The target is a siderophore-interacting protein from Microbacterium, or possibly one domain of it: MSRPSGGSWLHRSARGAVSGSAGHGRAVGELAAAARAGDAAGVAQLLRPGVMLTVDGGGVVAAPDVAVEGVMPVASFLVDLLTQPRAAVRVESVNGVPGIVVCRDGRVVGVLSVRVRGRRILEAWLVANPDKLTRWTC

The starting binder is a 118-residue nanobody: QVQLQESGGGLVQAGGSLRLSCAGSGRTSSLRIMAWFRQAPGKEREFVSSIISRSGVTVYRDSVKGRFTIARDNAANAVYLQMNSLKPEDTAVYYCAASEFLGGYSYWGQGTQVTVSS

The site centers on a target helix bearing F77, D80 and L81, flanked by the V60–V68 loop, a loop beginning at Q84, and strands carrying R104, V109 and L126. Numbering is sequential along each chain, with no antibody scheme.

All structures and binding changes here are computed, not measured. Each mutant is built on the best design so far, called the reference.

## Mutant 1: I52H, R54F, F101D and L102Y

What do I52H, R54F, F101D and L102Y together mean for target engagement? Probably much weaker engagement.

In the reference, binder I52 rests against target F77 and D80, binder F101 against target Q84, P85 and R104, and binder L102 against target L81. Binder R54 only grazes the helix. Making three hydrophobic contacts more polar may be the problem, but the mutant cannot be placed reliably and no substitution can be singled out.

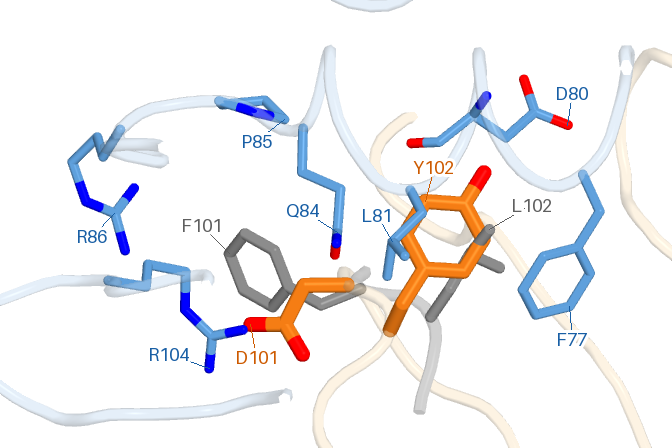
L102Y and F101D overlaid on the earlier pose near target L81, Q84 and R104, with old side chains gray, new ones orange and target residues blue. In every panel, a dashed line is a polar contact in that particular model; the description keeps to bonds found in a majority of the models.

## Mutant 2: L102Q

Which way does predicted binding move with L102Q? Sharply downward.

Binder L102 touches target L81 and hydrogen-bonds through its backbone to target Q84. Glutamine yields no dependable pose. It could still make that backbone bond, so the likely loss is nonpolar contact.

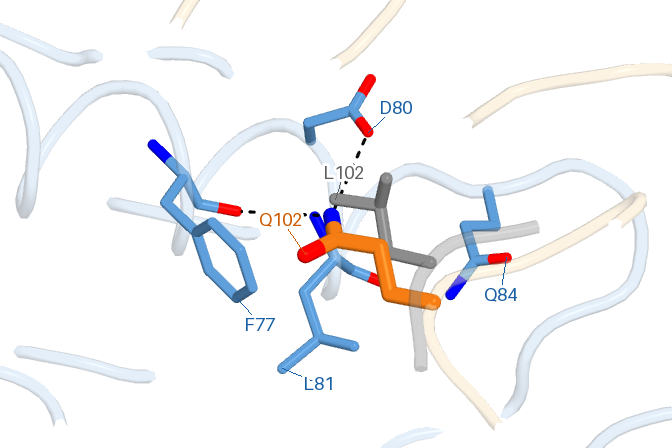
L102Q beside target F77, D80, L81 and Q84.

## Mutant 3: F101E

Does F101E make a stronger binder, a weaker one, or no difference? A weaker one, by prediction.

The binder's ring lies against target Q84, P85 and R104. Glutamate might seem a partner for that arginine, but the complex becomes uncertain, suggesting that hydrophobic surface matters more here.

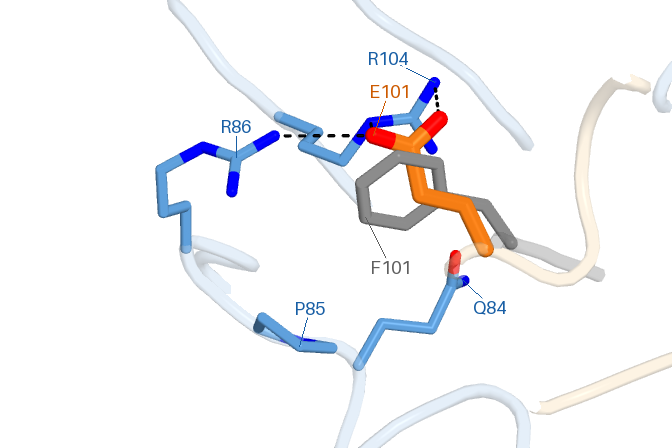
F101E near target Q84, P85, R86 and R104.

## Mutant 4: R32F and S99I

Up, down or flat: where do R32F and S99I take modelled binding? Up, and both carry forward.

Binder position 32 trades a salt bridge with target D80 for ring contact with target D80, L81 and Q84. Binder position 99, previously without a steady partner, now brushes target V61 and A62.

The pose also shifts: binder F47 reaches target P64, binder L102 reaches target L126, and binder S106 hydrogen-bonds to the target V60 backbone, while binder V59 leaves target V66. Broader packing plausibly outweighs the lost charge pair, though neither substitution is tested alone.

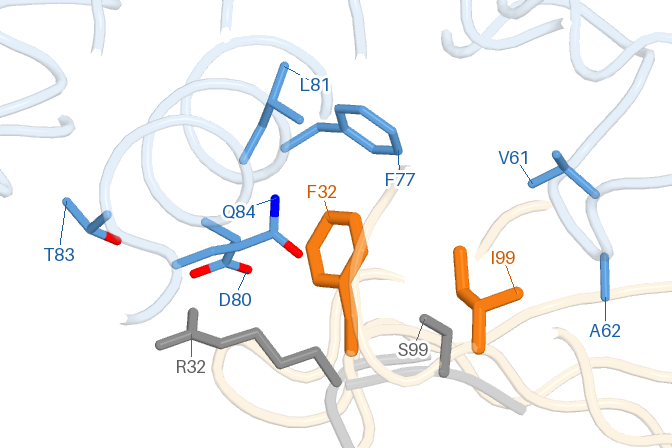
R32F and S99I with target V61, A62, D80, L81 and Q84.

## Mutant 5: E100R

Is E100R expected to benefit engagement? No, it is about neutral and is not kept.

Either side chain only skims target Q84, which may be why reversing the charge matters so little.

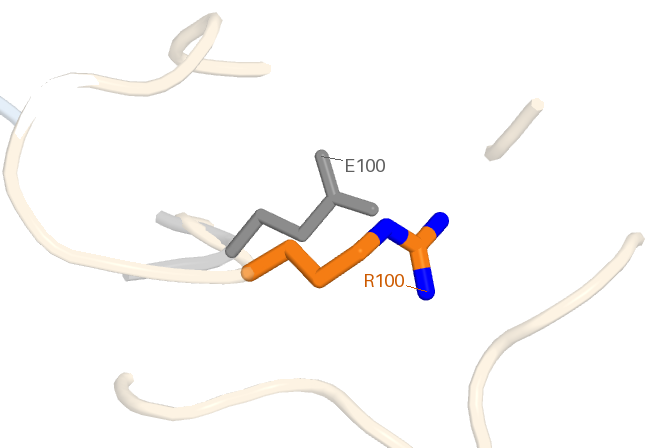
E100R, with no target residue near enough to draw.

## Mutant 6: G103V

After G103V, how does the binder compare with the reference? It is predicted to bind worse.

Valine firms up glycine's faint contact with target V109, and binder V59 regains target V66. These gains do not explain the decline; perhaps a beta-branched residue strains the CDR3 loop.

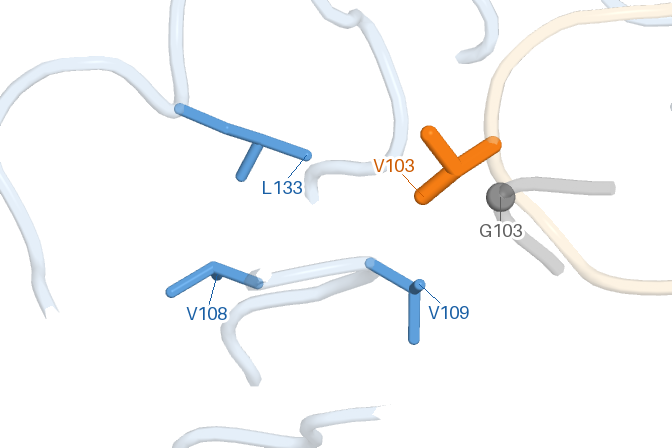
G103V near target V108, V109 and L133.

## Mutant 7: S55G and F101L

What should S55G with F101L do to engagement? Probably weaken it.

Glycine removes binder S55's hydrogen bond to target D80. In a shifted pose, binder position 101 moves from target Q84 and R104 to target V55, F77 and L126. Binder E100 gains a salt bridge to target R104, but binder L102 loses its backbone bond to target Q84. The new contacts apparently fail to compensate, and either substitution could be responsible.

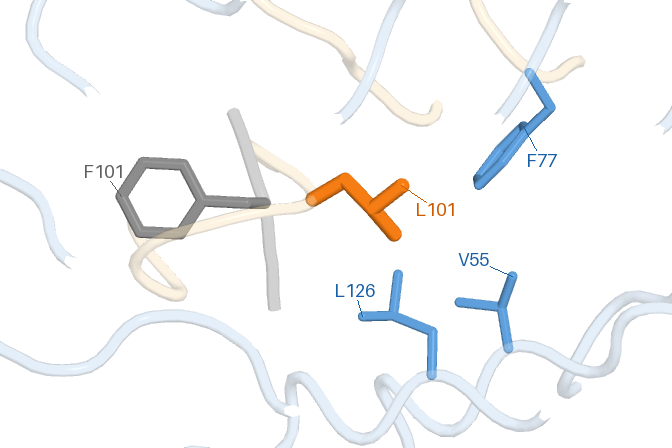
F101L near target V55, F77 and L126, with the old binder overlaid on the new pose.

## Mutant 8: F32N and S55T

In which direction do F32N and S55T move computed binding? Steeply downward.

No trustworthy pose emerges. Asparagine removes the ring covering target D80, L81 and Q84, while threonine's extra methyl could disturb the hydrogen bond to target D80. Their effects cannot be separated.

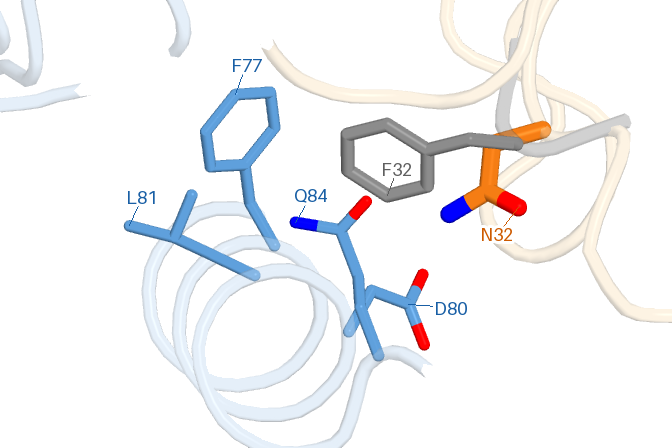
F32N beside target F77, D80, L81 and Q84.

## Mutant 9: I52L

Which bin fits I52L: stronger, weaker or unchanged? Stronger, as modelled, making this the new reference.

Both isomers contact target F77 and D80, so the contacts alone offer no explanation. Leucine's branching may simply fit the helix better.

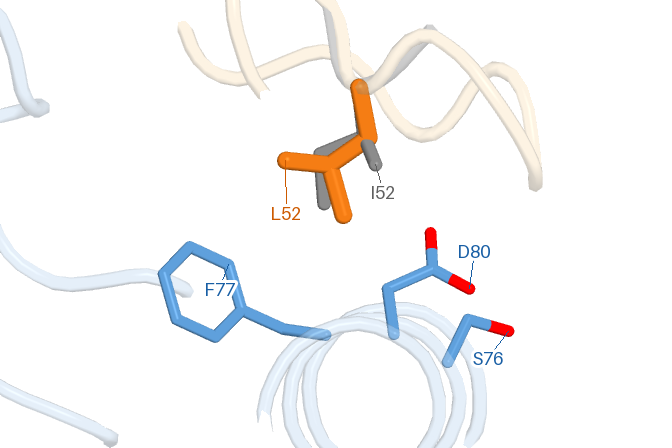
I52L beside target S76, F77 and D80.

## Mutant 10: S30D, I33A, G103N and S106T

Is predicted binding up, down or flat with S30D, I33A, G103N and S106T? Up, and all four stay.

Binder D30 forms a salt bridge with target R86, where serine had no steady partner, while binder A33 gives up contact with target A63. Binder position 103 swaps a backbone hydrogen bond to target R107 for a bond to target R104. Binder T106 keeps serine's bonds to the target V60 and A62 backbone and adds packing against that alanine.

Elsewhere, binder R61 pairs with target D65. Better charge matching may contribute, but the credit belongs to the set.

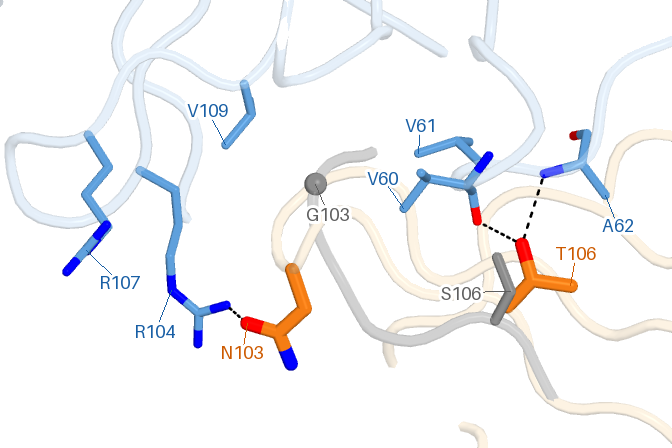
S106T and G103N with target V60, A62, R104 and R107.

## Mutant 11: V57W

Can V57W be considered beneficial? No, it is predicted to be highly detrimental.

Tryptophan keeps valine's contact with target P73 and adds target S76. However, binder V59 loses target P64, and binder L102 loses packing against target Q84 and A87. The bulky ring may pry other parts of the interface apart.

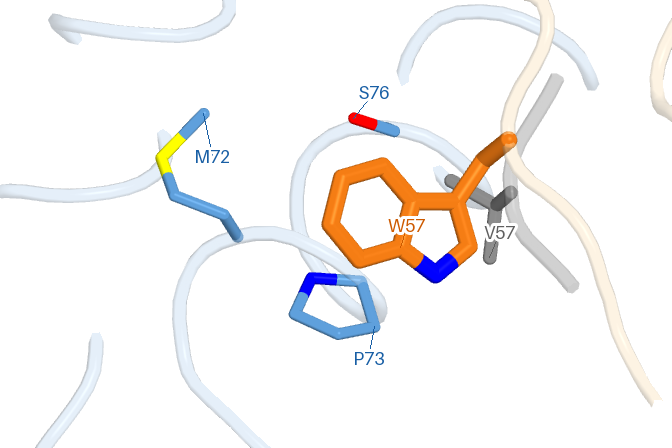
V57W near target M72, P73 and S76.

## Mutant 12: L31I and F101I

With L31I and F101I, how does the binder measure up to the reference? It is expected to bind comparably, so the reference stands.

Binder position 31 has no stable contact either way. Binder F101 touches target L81, Q84, V109, L126 and A128, and isoleucine keeps only the first. Binder L102 may compensate by moving onto target L81, V102 and V109.

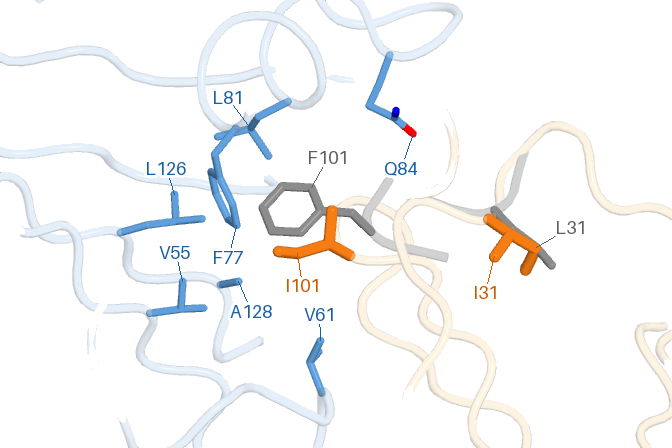
F101I and L31I, with target residues including L81, Q84, L126 and A128.

## Mutant 13: R54N, S55N, I99W and L102D

What follows for engagement from R54N, S55N, I99W and L102D? Probably a large loss.

In the reference, binder R54 and S55 hydrogen-bond to target T83 and D80 respectively, binder I99 meets target A62, and binder L102 lies against target Q84, A87 and R104. The mutant's placement is unresolved. Aspartate at 102 echoes the earlier polar replacement there, but crowding or broken hydrogen bonds could also contribute.

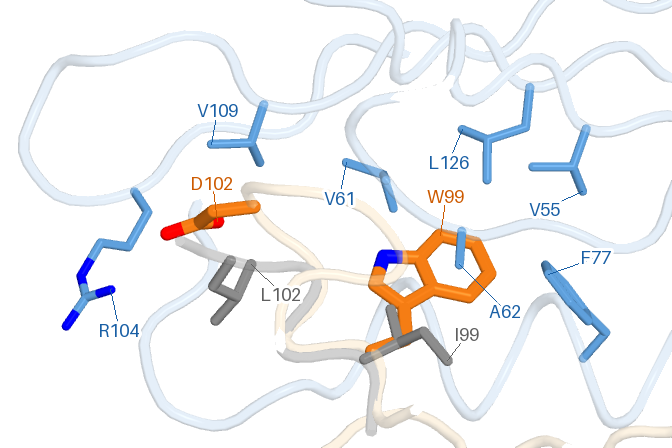
L102D and I99W overlaid on the earlier pose near target V61, A62, R104 and V109.

## Mutant 14: L102F

Where does modelled binding go with L102F? Downward.

The ring keeps target Q84 but exchanges target A87 and R104 for L81, V102 and V109. Binder F101 loses target V109, suggesting that the neighboring rings compete for space.

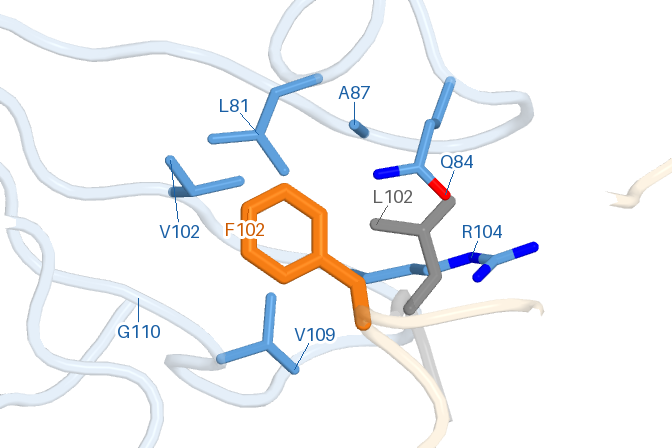
L102F among target L81, Q84, A87, V102, R104 and V109.

## Mutant 15: L31I and R54K

Do L31I and R54K give a stronger, weaker or unchanged binder? A stronger one, by prediction, and both are kept.

Binder position 31 still has no steady partner. Binder K54 retains a hydrogen bond to target T83, drops arginine's other contacts there, and settles against target D80, whose charge may suit it. Binder N103 loses its bond to target R104. Lysine makes the visible change, but is not tested alone.

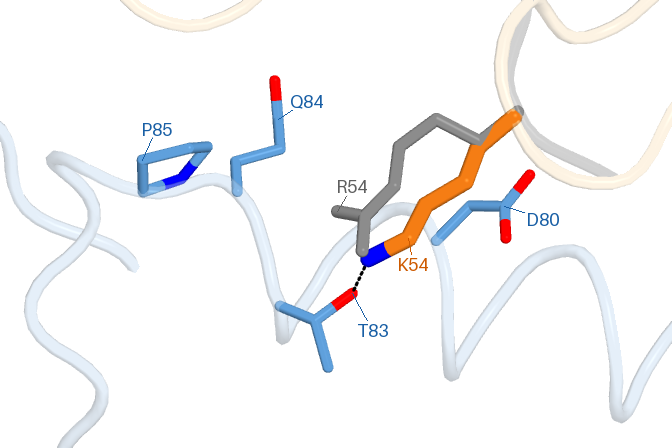
R54K beside target D80, T83, Q84 and P85.

## What this target wants

Mutant 15 is the best design overall, with a confidently modelled interface and far better predicted binding than the start: QVQLQESGGGLVQAGGSLRLSCAGSGRTSDIFAMAWFRQAPGKEREFVSSILSKSGVTVYRDSVKGRFTIARDNAANAVYLQMNSLKPEDTAVYYCAAIEFLNGYTYWGQGTQVTVSS

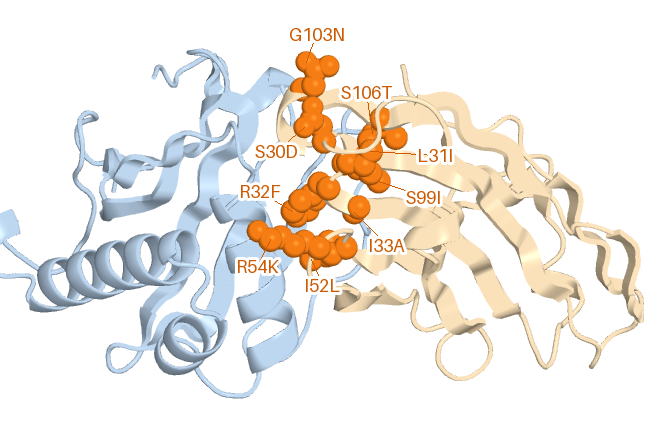
The final complex, with the target pale blue, the binder pale orange and side chains changed from the start as orange spheres.

Along the target helix, the predictions favor hydrophobic cover for F77, D80 and L81, supplied by binder F32 and L52. Beside it they favor hydrogen-bond donors, with binder S55 serving target D80 and binder K54 serving target T83.

In CDR3, they favor a hydrophobe at binder 101, phenylalanine or apparently isoleucine, against target L81, and leucine at binder 102. At the target's V60–V68 loop, the favored design places binder I99 and T106 against target A62, binder F47 and V59 against target P64, and binder R61 opposite target D65.

The predictions argue against acidic or polar replacements at binder 101 and 102, and against tryptophan at 57, phenylalanine at 102 or valine at 103, each of which adds local contact yet lowers computed binding. Replacing binder S55 also looks risky, though that evidence comes only from combined substitutions.